Side-chain changes in a minibinder designed against a bS18 acetyltransferase

The target is the [ribosomal protein bS18]-alanine N-acetyltransferase of Gilvimarinus.

Target sequence: MPFKPLDAQTLLGPCPAPQGQNITLKPLSETQIDALCKIENRAHSHPWSRKLFADCLHTRQHCILIYVEQTLAGYFVVTSAAGSAELLNVAVDPGQQGKGLAYAALSKLLHKLDGIADTLYLEVRESNLPAIALYQKLGFAEVGLRPNYYPANKGREDAVIMAYSFVGE

Starting minibinder sequence: GLRARLREVLEAMSREGAKYGSLRAREDDGTVGKVFLEYDELRDTVSAHLIIKAKSEAEAERFARRVSEQVAELWPEIR

Backbone model:
Amino acid sequence: MPFKPLDAQTLLGPCPAPQGQNITLKPLSETQIDALCKIENRAHSHPWSRKLFADCLHTRQHCILIYVEQTLAGYFVVTSAAGSAELLNVAVDPGQQGKGLAYAALSKLLHKLDGIADTLYLEVRESNLPAIALYQKLGFAEVGLRPNYYPANKGREDAVIMAYSFVGE
Amino acid sequence: GLRARLREVLEAMSREGAKYGSLRAREDDGTVGKVFLEYDELRDTVSAHLIIKAKSEAEAERFARRVSEQVAELWPEIR
Repeated sequence: MPFKPLDAQTLLGPCPAPQGQNITLKPLSETQIDALCKIENRAHSHPWSRKLFADCLHTRQHCILIYVEQTLAGYFVVTSAAGSAELLNVAVDPGQQGKGLAYAALSKLLHKLDGIADTLYLEVRESNLPAIALYQKLGFAEVGLRPNYYPANKGREDAVIMAYSFVGE
Repeated sequence: GLRARLREVLEAMSREGAKYGSLRAREDDGTVGKVFLEYDELRDTVSAHLIIKAKSEAEAERFARRVSEQVAELWPEIR
């Protein structure tokens, strides 16, 4: 029973903001990849390569940019297929964190995935307590754990598997 | 039934190169399951994550075991 793919165009445009910020979601273009990689390198200990972001231009891995007014503040990458969706990456520039930007952008994503996917799935480092708290606030539930899933500076780290179910029952 | 629906979703995942698939199941004993399938590219396996509403823990465990066993059996045939 194939599902209709997510139409990334439905994610774009104004995004309601908790502090009244002017948040706009925009599509990735090639001219923004270098700026996006700089945020990625600052935000993640094990960043995506430039090639992974470039691939988003030609695949169903939709990279959506988060703007506050005219400033690129962050992004998320989402894909959908076979009745599910996955949040593959989320980053907010460290200088823009603490302003509810990820919450606002991901809230819009959840709204737009309703009726498209049965669930939105993500994996997050066990030590990333701020991200886990954000996902819980959005309504994700912890549904599993993968031991030693992520590389770490010393050894490996567990992944917490979280899911947001769009079907209520 | 459950096996046929799991096969349909797993086949779609293979055909589309998808990392995820999902389905809902309702069993004759009243058990309701939300089944979330994840493809692990590194291991070339599919795992199932489940949210189950059942009358008892035994019924939930039986449903979870059925799903896990069928995914493990079906995926090698499909991939």

Binding was never measured, and every structure and effect described here is a computed prediction.

The first mutant changes Arg24 to Ile in the binder's first strand and His49 to Ile in its third. The starting design, which is the initial template, has no reliable placement on the target, so neither residue has a known partner. By the model, the mutant is less likely to bind, and it is also placed unreliably. Both changes trade polar groups for hydrocarbon, but their effects cannot be separated, and neither is kept.

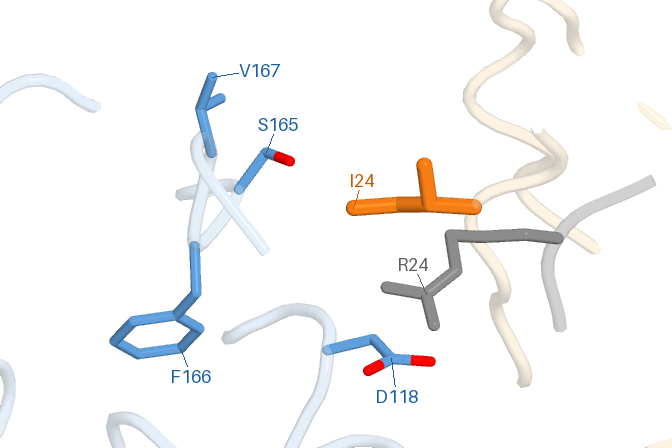
Arg24 to Ile with target Asp118, Ser165, Phe166 and Val167, showing the old side chain in gray, the new one in orange and the target's residues in blue. These views use one predicted model apiece and draw its polar contacts as dashes; the description keeps to bonds found in a majority of the models.

The second mutant combines Gly21 to Glu in the first strand with Phe36 to Gln in the second, both at positions without established contacts. The model makes binding less likely, and no dependable pose emerges. Crowding where glycine left room could be responsible, as could the loss of an aromatic surface. The template stays the same.

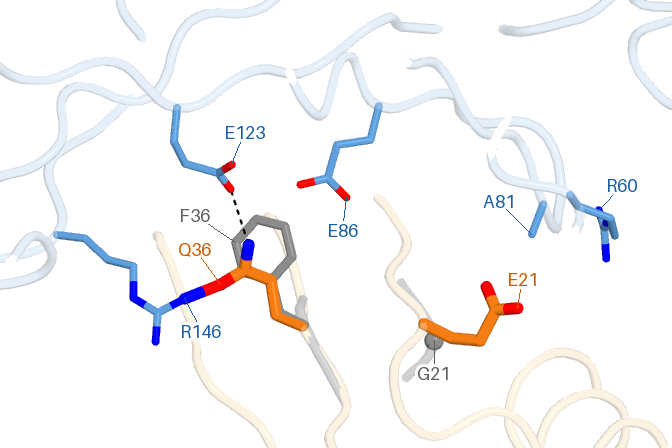
Gly21 to Glu and Phe36 to Gln, with the old binder laid onto the new pose, beside target Arg60, Ala81, Glu86, Glu123 and Arg146.

Met13 to Ala shortens a side chain in the first helix that has no assignable target partner. This mutant is less likely to bind in the model and is set aside. Its position on the target remains uncertain, so contacts offer no explanation.

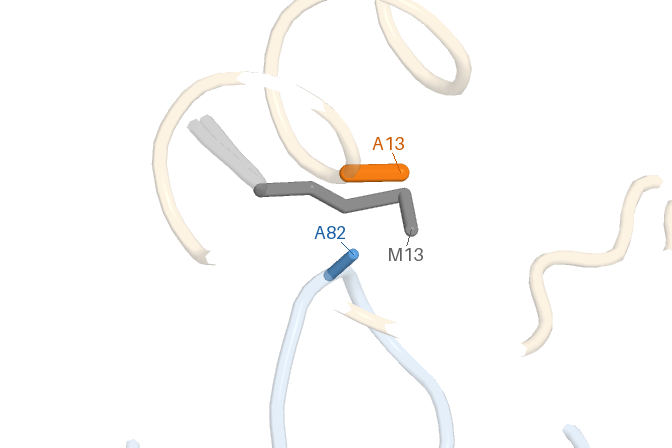
Met13 to Ala, shown with target Ala82.

Lys34 to Leu alters the second strand, again where no contact can be trusted. Predicted binding becomes less likely, the pose is still unresolved, and lysine is retained. Leucine lacks both the reach and the charged amino group of lysine, and either might matter.

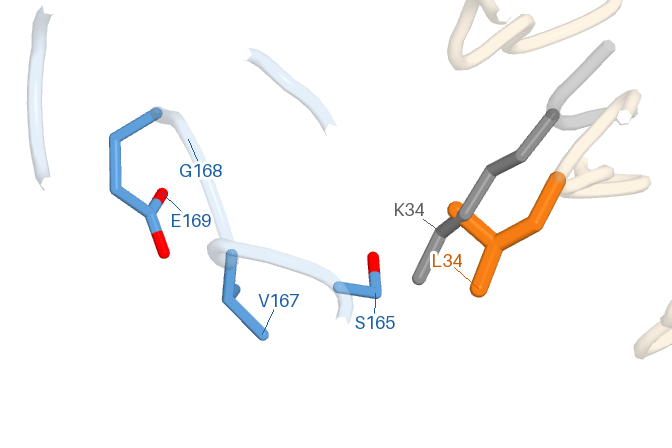
Lys34 to Leu, shown with target Ser165, Val167, Gly168 and Glu169.

Arg5 to Ala removes a positive charge from the first helix, at a residue with no defined target contact. By the model, the mutant is about as likely to bind as the template, which is left as it is. The pose remains in doubt, and the arginine appears to contribute little in this background.

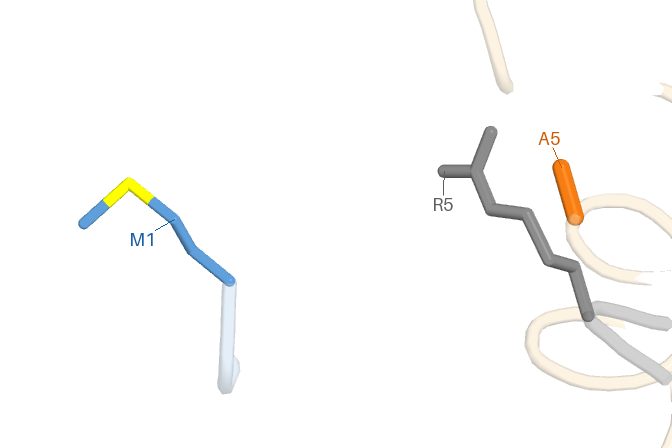
Arg5 to Ala, shown with target Met1.

Lys19 to Thr falls in the loop between the first helix and first strand, whose partners are likewise undetermined. The mutant comes out less likely to bind in the prediction and is dropped. No credible pose is available to explain this, although the loop may need a long, positively charged side chain.

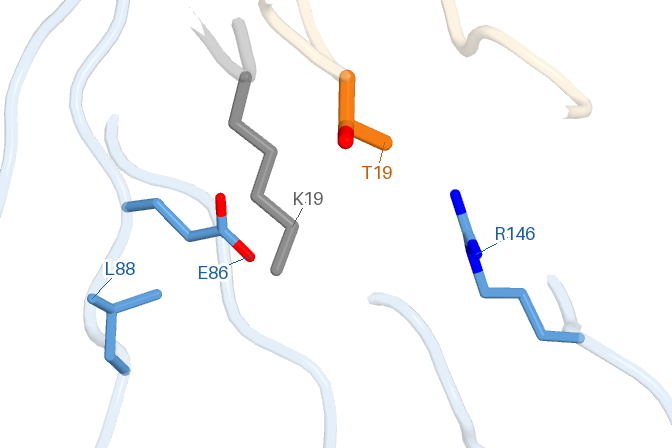
Lys19 to Thr, shown with target Glu86, Leu88 and Arg146.

Tyr20 to Asn changes the neighboring residue, at the start of the first strand, which also lacks a settled contact. The model rates this mutant less likely to bind and cannot place it with confidence, so tyrosine stays. Asparagine can form hydrogen bonds, but it may be too short to stand in for a hydroxyl group carried on a ring.

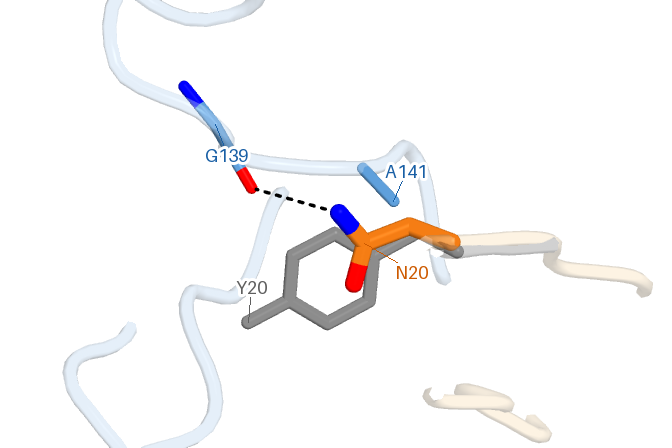
Tyr20 to Asn, with the old binder laid onto the new pose, beside target Gly139 and Ala141.

The next mutant pairs Lys19 to Ser with Lys34 to Gln, replacing two lysines whose partners are still unknown. It is less likely to bind, according to the model, and yields no trustworthy pose. The result agrees with the earlier single changes at these positions, though it cannot be assigned to either one. Both lysines remain in the template.

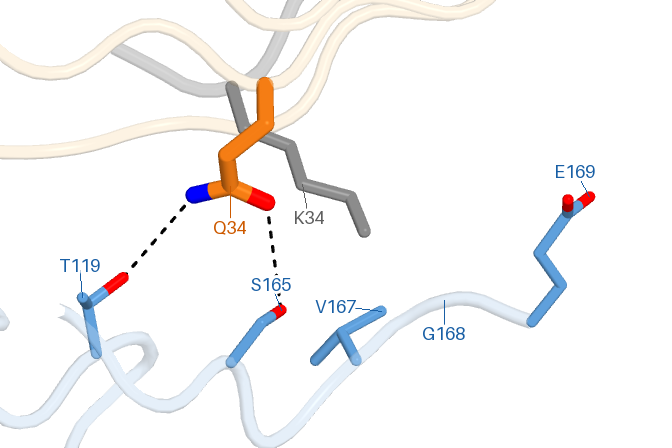
Lys34 to Gln, shown with target Thr119, Ser165, Val167, Gly168 and Glu169.

His49 to Thr returns to the third strand, where the histidine has no identifiable partner. This mutant is more likely to bind, by the model, and becomes the template. The complex now has a defined pose, in which Thr49 packs against target Val143 and hydrogen-bonds to its backbone. Threonine suits a strand because it branches close to the main chain, and its small side chain offers both a methyl group and a hydroxyl. That combination probably lets it lie against a target strand while satisfying a backbone polar group. Isoleucine could not make this hydrogen bond, although it was tried only alongside another change.

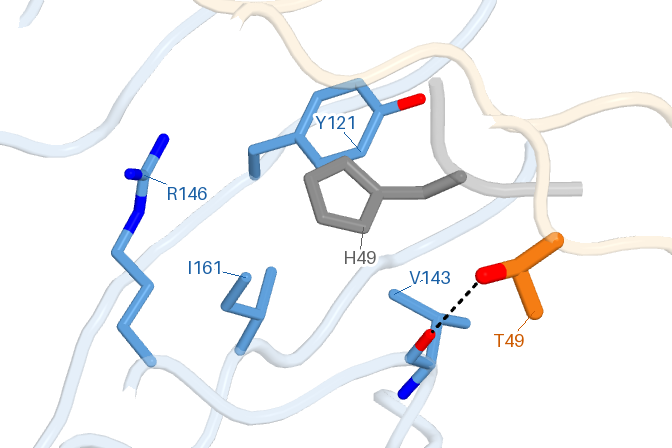
His49 to Thr, shown with target Tyr121, Val143, Arg146 and Ile161.

On this template, Tyr20 to Phe is combined with Arg24 to Lys. Binder Tyr20 rests against target Glu86, Tyr121, Glu123 and Ile161 and hydrogen-bonds to target Glu123 and Arg146, while binder Arg24 hydrogen-bonds to the backbone of target Phe166. Despite the similarity of the replacements, the model finds the mutant much less likely to bind, and it is rejected. The defined pose is lost. Phenylalanine lacks the hydroxyl that suits the charged target residues around the ring, and lysine has less reach and fewer hydrogen-bond donors than arginine. Either loss, or both, could account for the result.

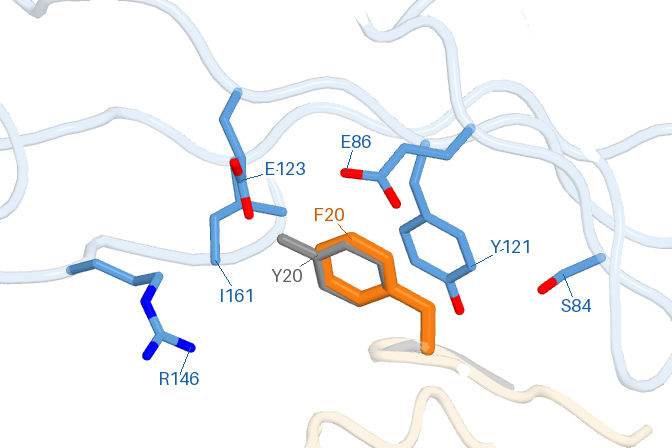
Tyr20 to Phe, shown with target Ser84, Glu86, Tyr121, Glu123, Arg146 and Ile161.

Lys34 to Ser shortens a residue that hydrogen-bonds to target Thr119, Ser165 and the backbone of target Asp118. Binding becomes far less likely in the model, and the change is discarded. The mutant has no reliable pose. Leucine, serine and, in a double mutant, glutamine have all fared worse here, which suggests that neither bulk nor polarity alone is enough. The site seems to need a charged donor on a long, flexible chain that can reach several oxygen atoms.

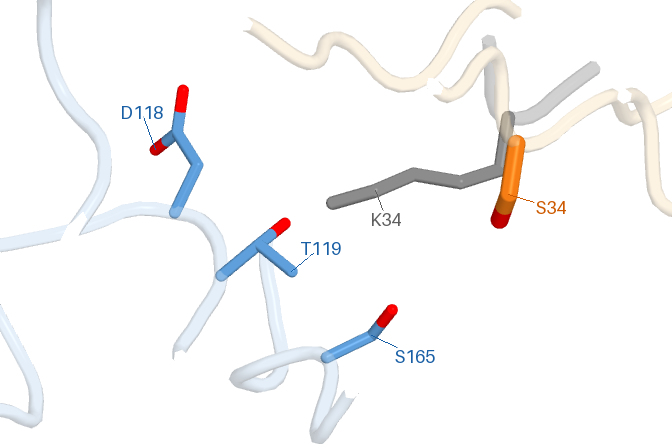
Lys34 to Ser, shown with target Asp118, Thr119 and Ser165.

Phe36 to Ile replaces a ring that lies across Thr119, Tyr121, Val143 and Ala163 on the target's strands. By the model, this mutant is less likely to bind, so phenylalanine is kept. The placement again becomes uncertain. Isoleucine is hydrophobic and favors strands, but it probably cannot cover this largely nonpolar patch as a broad, flat ring does. The earlier double mutant containing Gln36 fits the same reading.

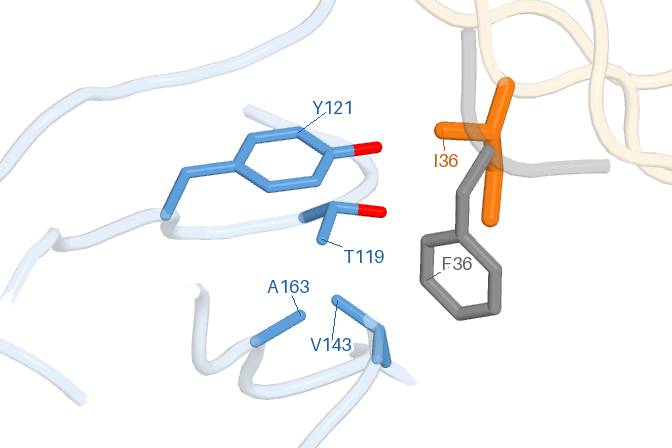
Phe36 to Ile, shown with target Thr119, Tyr121, Val143 and Ala163.

Glu16 to Asp removes one methylene group from a first-helix residue that packs on target Ala81 and hydrogen-bonds to the backbone of target Ala82. The predicted effect is large: the mutant is much less likely to bind and is not adopted. No firm pose survives. Since the charge is unchanged, length is the probable issue, with aspartate falling short of the target backbone. Its weaker preference for helices may also contribute.

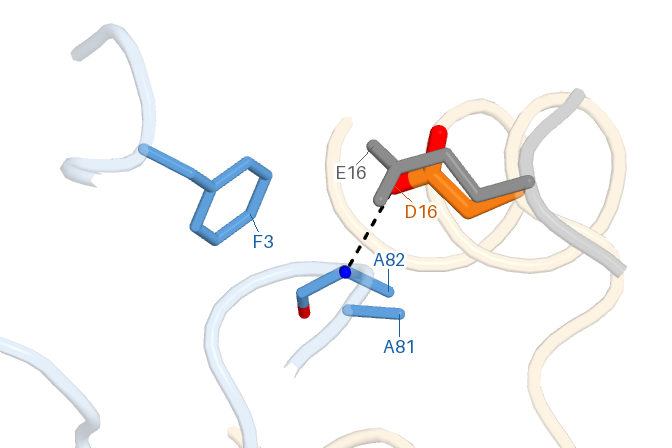
Glu16 to Asp, shown with target Phe3, Ala81 and Ala82.

Arg15 to Ala in the first helix is made together with Tyr39 to Arg in the second strand. Binder Arg15 has no persistent target contact, and binder Tyr39 only grazes target Arg146. The model judges the pair more likely to bind, and both changes enter the template. Ala15 is likewise without a lasting partner, and Arg39 still only brushes target Arg146, although binder Arg24 now packs against target Val167. These contacts do not readily explain the gain. An indirect effect on the binder's fold or seating is possible, and neither change can be credited alone.

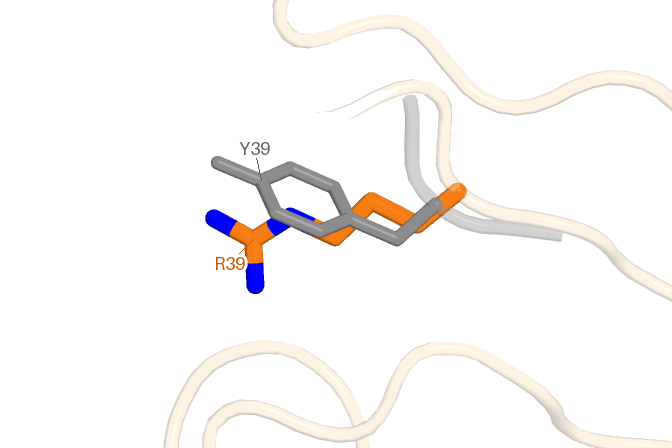
Tyr39 to Arg, with no target residue close enough to be drawn.

The next mutant carries Met13 to Glu and Glu16 to Gly, about one helical turn apart. Binder Met13 makes marginal contact with target Ala82, while binder Glu16 lies against target Ala81 and bonds to the Ala82 backbone. The prediction makes this mutant far less likely to bind, leaving the template unchanged. Its pose is undefined. Glycine removes the side chain that reached the target and tends to loosen helices, and a glutamate at position 13 evidently does not compensate. It may do harm of its own.

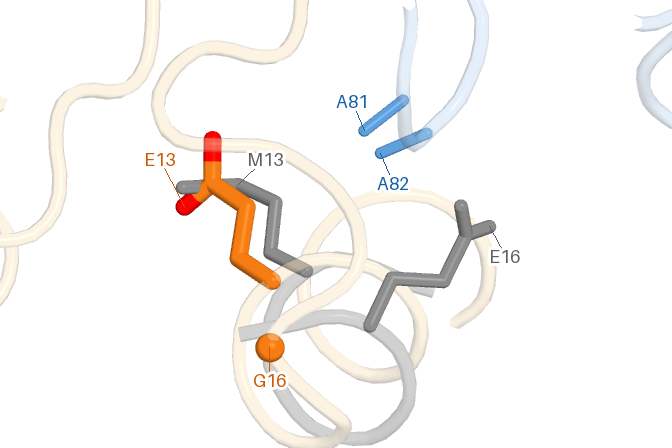
Met13 to Glu and Glu16 to Gly, with the mutant laid onto the template's pose, beside target Ala81 and Ala82.

Met13 to Leu preserves the hydrophobic character of the residue that skims target Ala82. In the model, the mutant is much less likely to bind, and methionine is retained. The pose is lost, which so light a contact does not explain. Because every mutant lacking Met13 has fared worse, its long, unbranched side chain may help to position the helix within the binder itself.

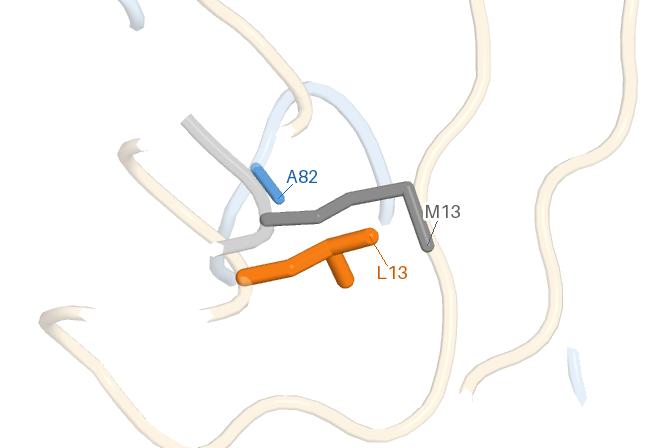
Met13 to Leu, shown with target Ala82.

Glu38 to Leu changes a second-strand residue that forms a salt bridge with target Arg146 and packs against that residue and target Ile161. This mutant is far more likely to bind, by the model, and takes over as the template. The salt bridge is gone, and Leu38 instead packs against target Tyr121, Val143 and Ile161. Binder Ala18 also comes to rest on target Ala81. Leucine probably extends the hydrophobic patch formed by binder Phe36, which shares target Tyr121 and Val143 as partners. Burying a carboxylate beside this surface may have cost more than the salt bridge returned.

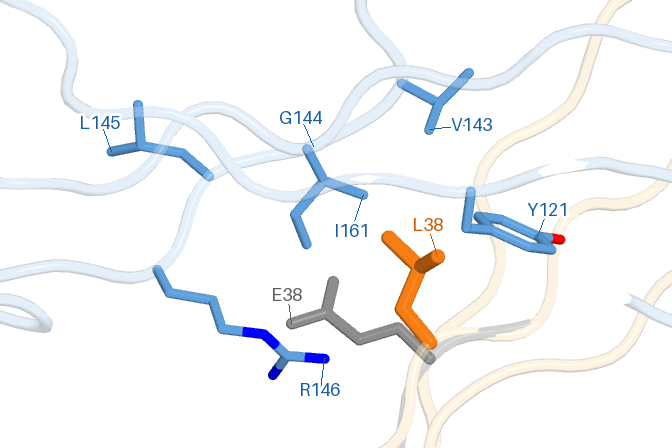
Glu38 to Leu, shown with target Tyr121, Val143, Gly144, Leu145, Arg146 and Ile161.

Leu50 to Val shortens a third-strand residue that makes no sustained contact with the target. The model finds the mutant about as likely to bind as the template, and the change is not carried forward. Val50 also has no steady partner, and although binder Tyr20 gains packing against target Arg146, this brings no evident benefit. The position appears to tolerate either hydrophobic residue.

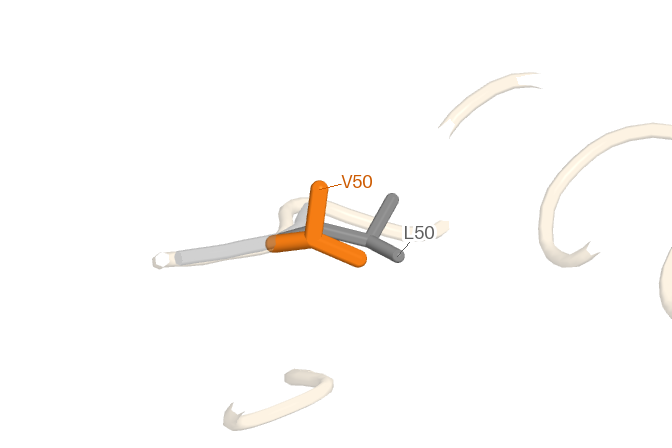
Leu50 to Val, with no target residue close enough to be drawn.

The best design overall therefore carries Arg15 to Ala, Glu38 to Leu, Tyr39 to Arg and His49 to Thr. By the model, it is far more likely to bind than the starting design, and its interface is predicted with confidence.

Final minibinder sequence: GLRARLREVLEAMSAEGAKYGSLRAREDDGTVGKVFLLRDELRDTVSATLIIKAKSEAEAERFARRVSEQVAELWPEIR

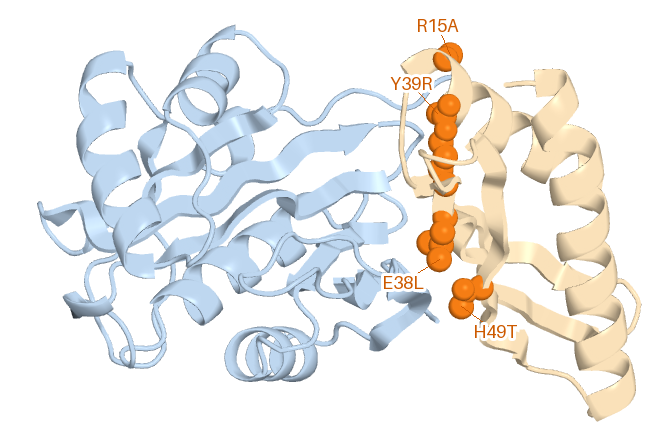
The whole final complex, with the target in pale blue, the binder in pale orange and the side chains that differ from the start as orange spheres.

The predictions favor a binder that covers the target's strands with a hydrophobic center and surrounds it with well-placed polar groups. The center calls for an aromatic ring at binder position 36 and a nonpolar side chain such as leucine at 38, together covering target Thr119, Tyr121, Val143, Ile161 and Ala163. Beside them, a small hydroxyl-bearing residue at binder position 49 meets target Val143 and its backbone. Binder Tyr20 supplies both packing and hydrogen bonds to target Glu123 and Arg146, and binder Lys19 forms salt bridges with target Glu86 and Glu123.

Elsewhere, the favored side chains are long enough to reach the target's backbone: binder Lys34 to target Asp118, binder Arg24 to target Phe166 and Val167, and binder Glu16 to target Ala82. The final model also has hydrogen bonds from the backbones of binder Gly21 and Arg39 to target Tyr121 and Arg146, respectively, and from binder Ser22 to target Thr119. The predictions argue against shortening the long polar side chains, removing their charges, giving up either aromatic ring, replacing binder Met13, or keeping an acidic residue at the hydrophobic center for the sake of a salt bridge.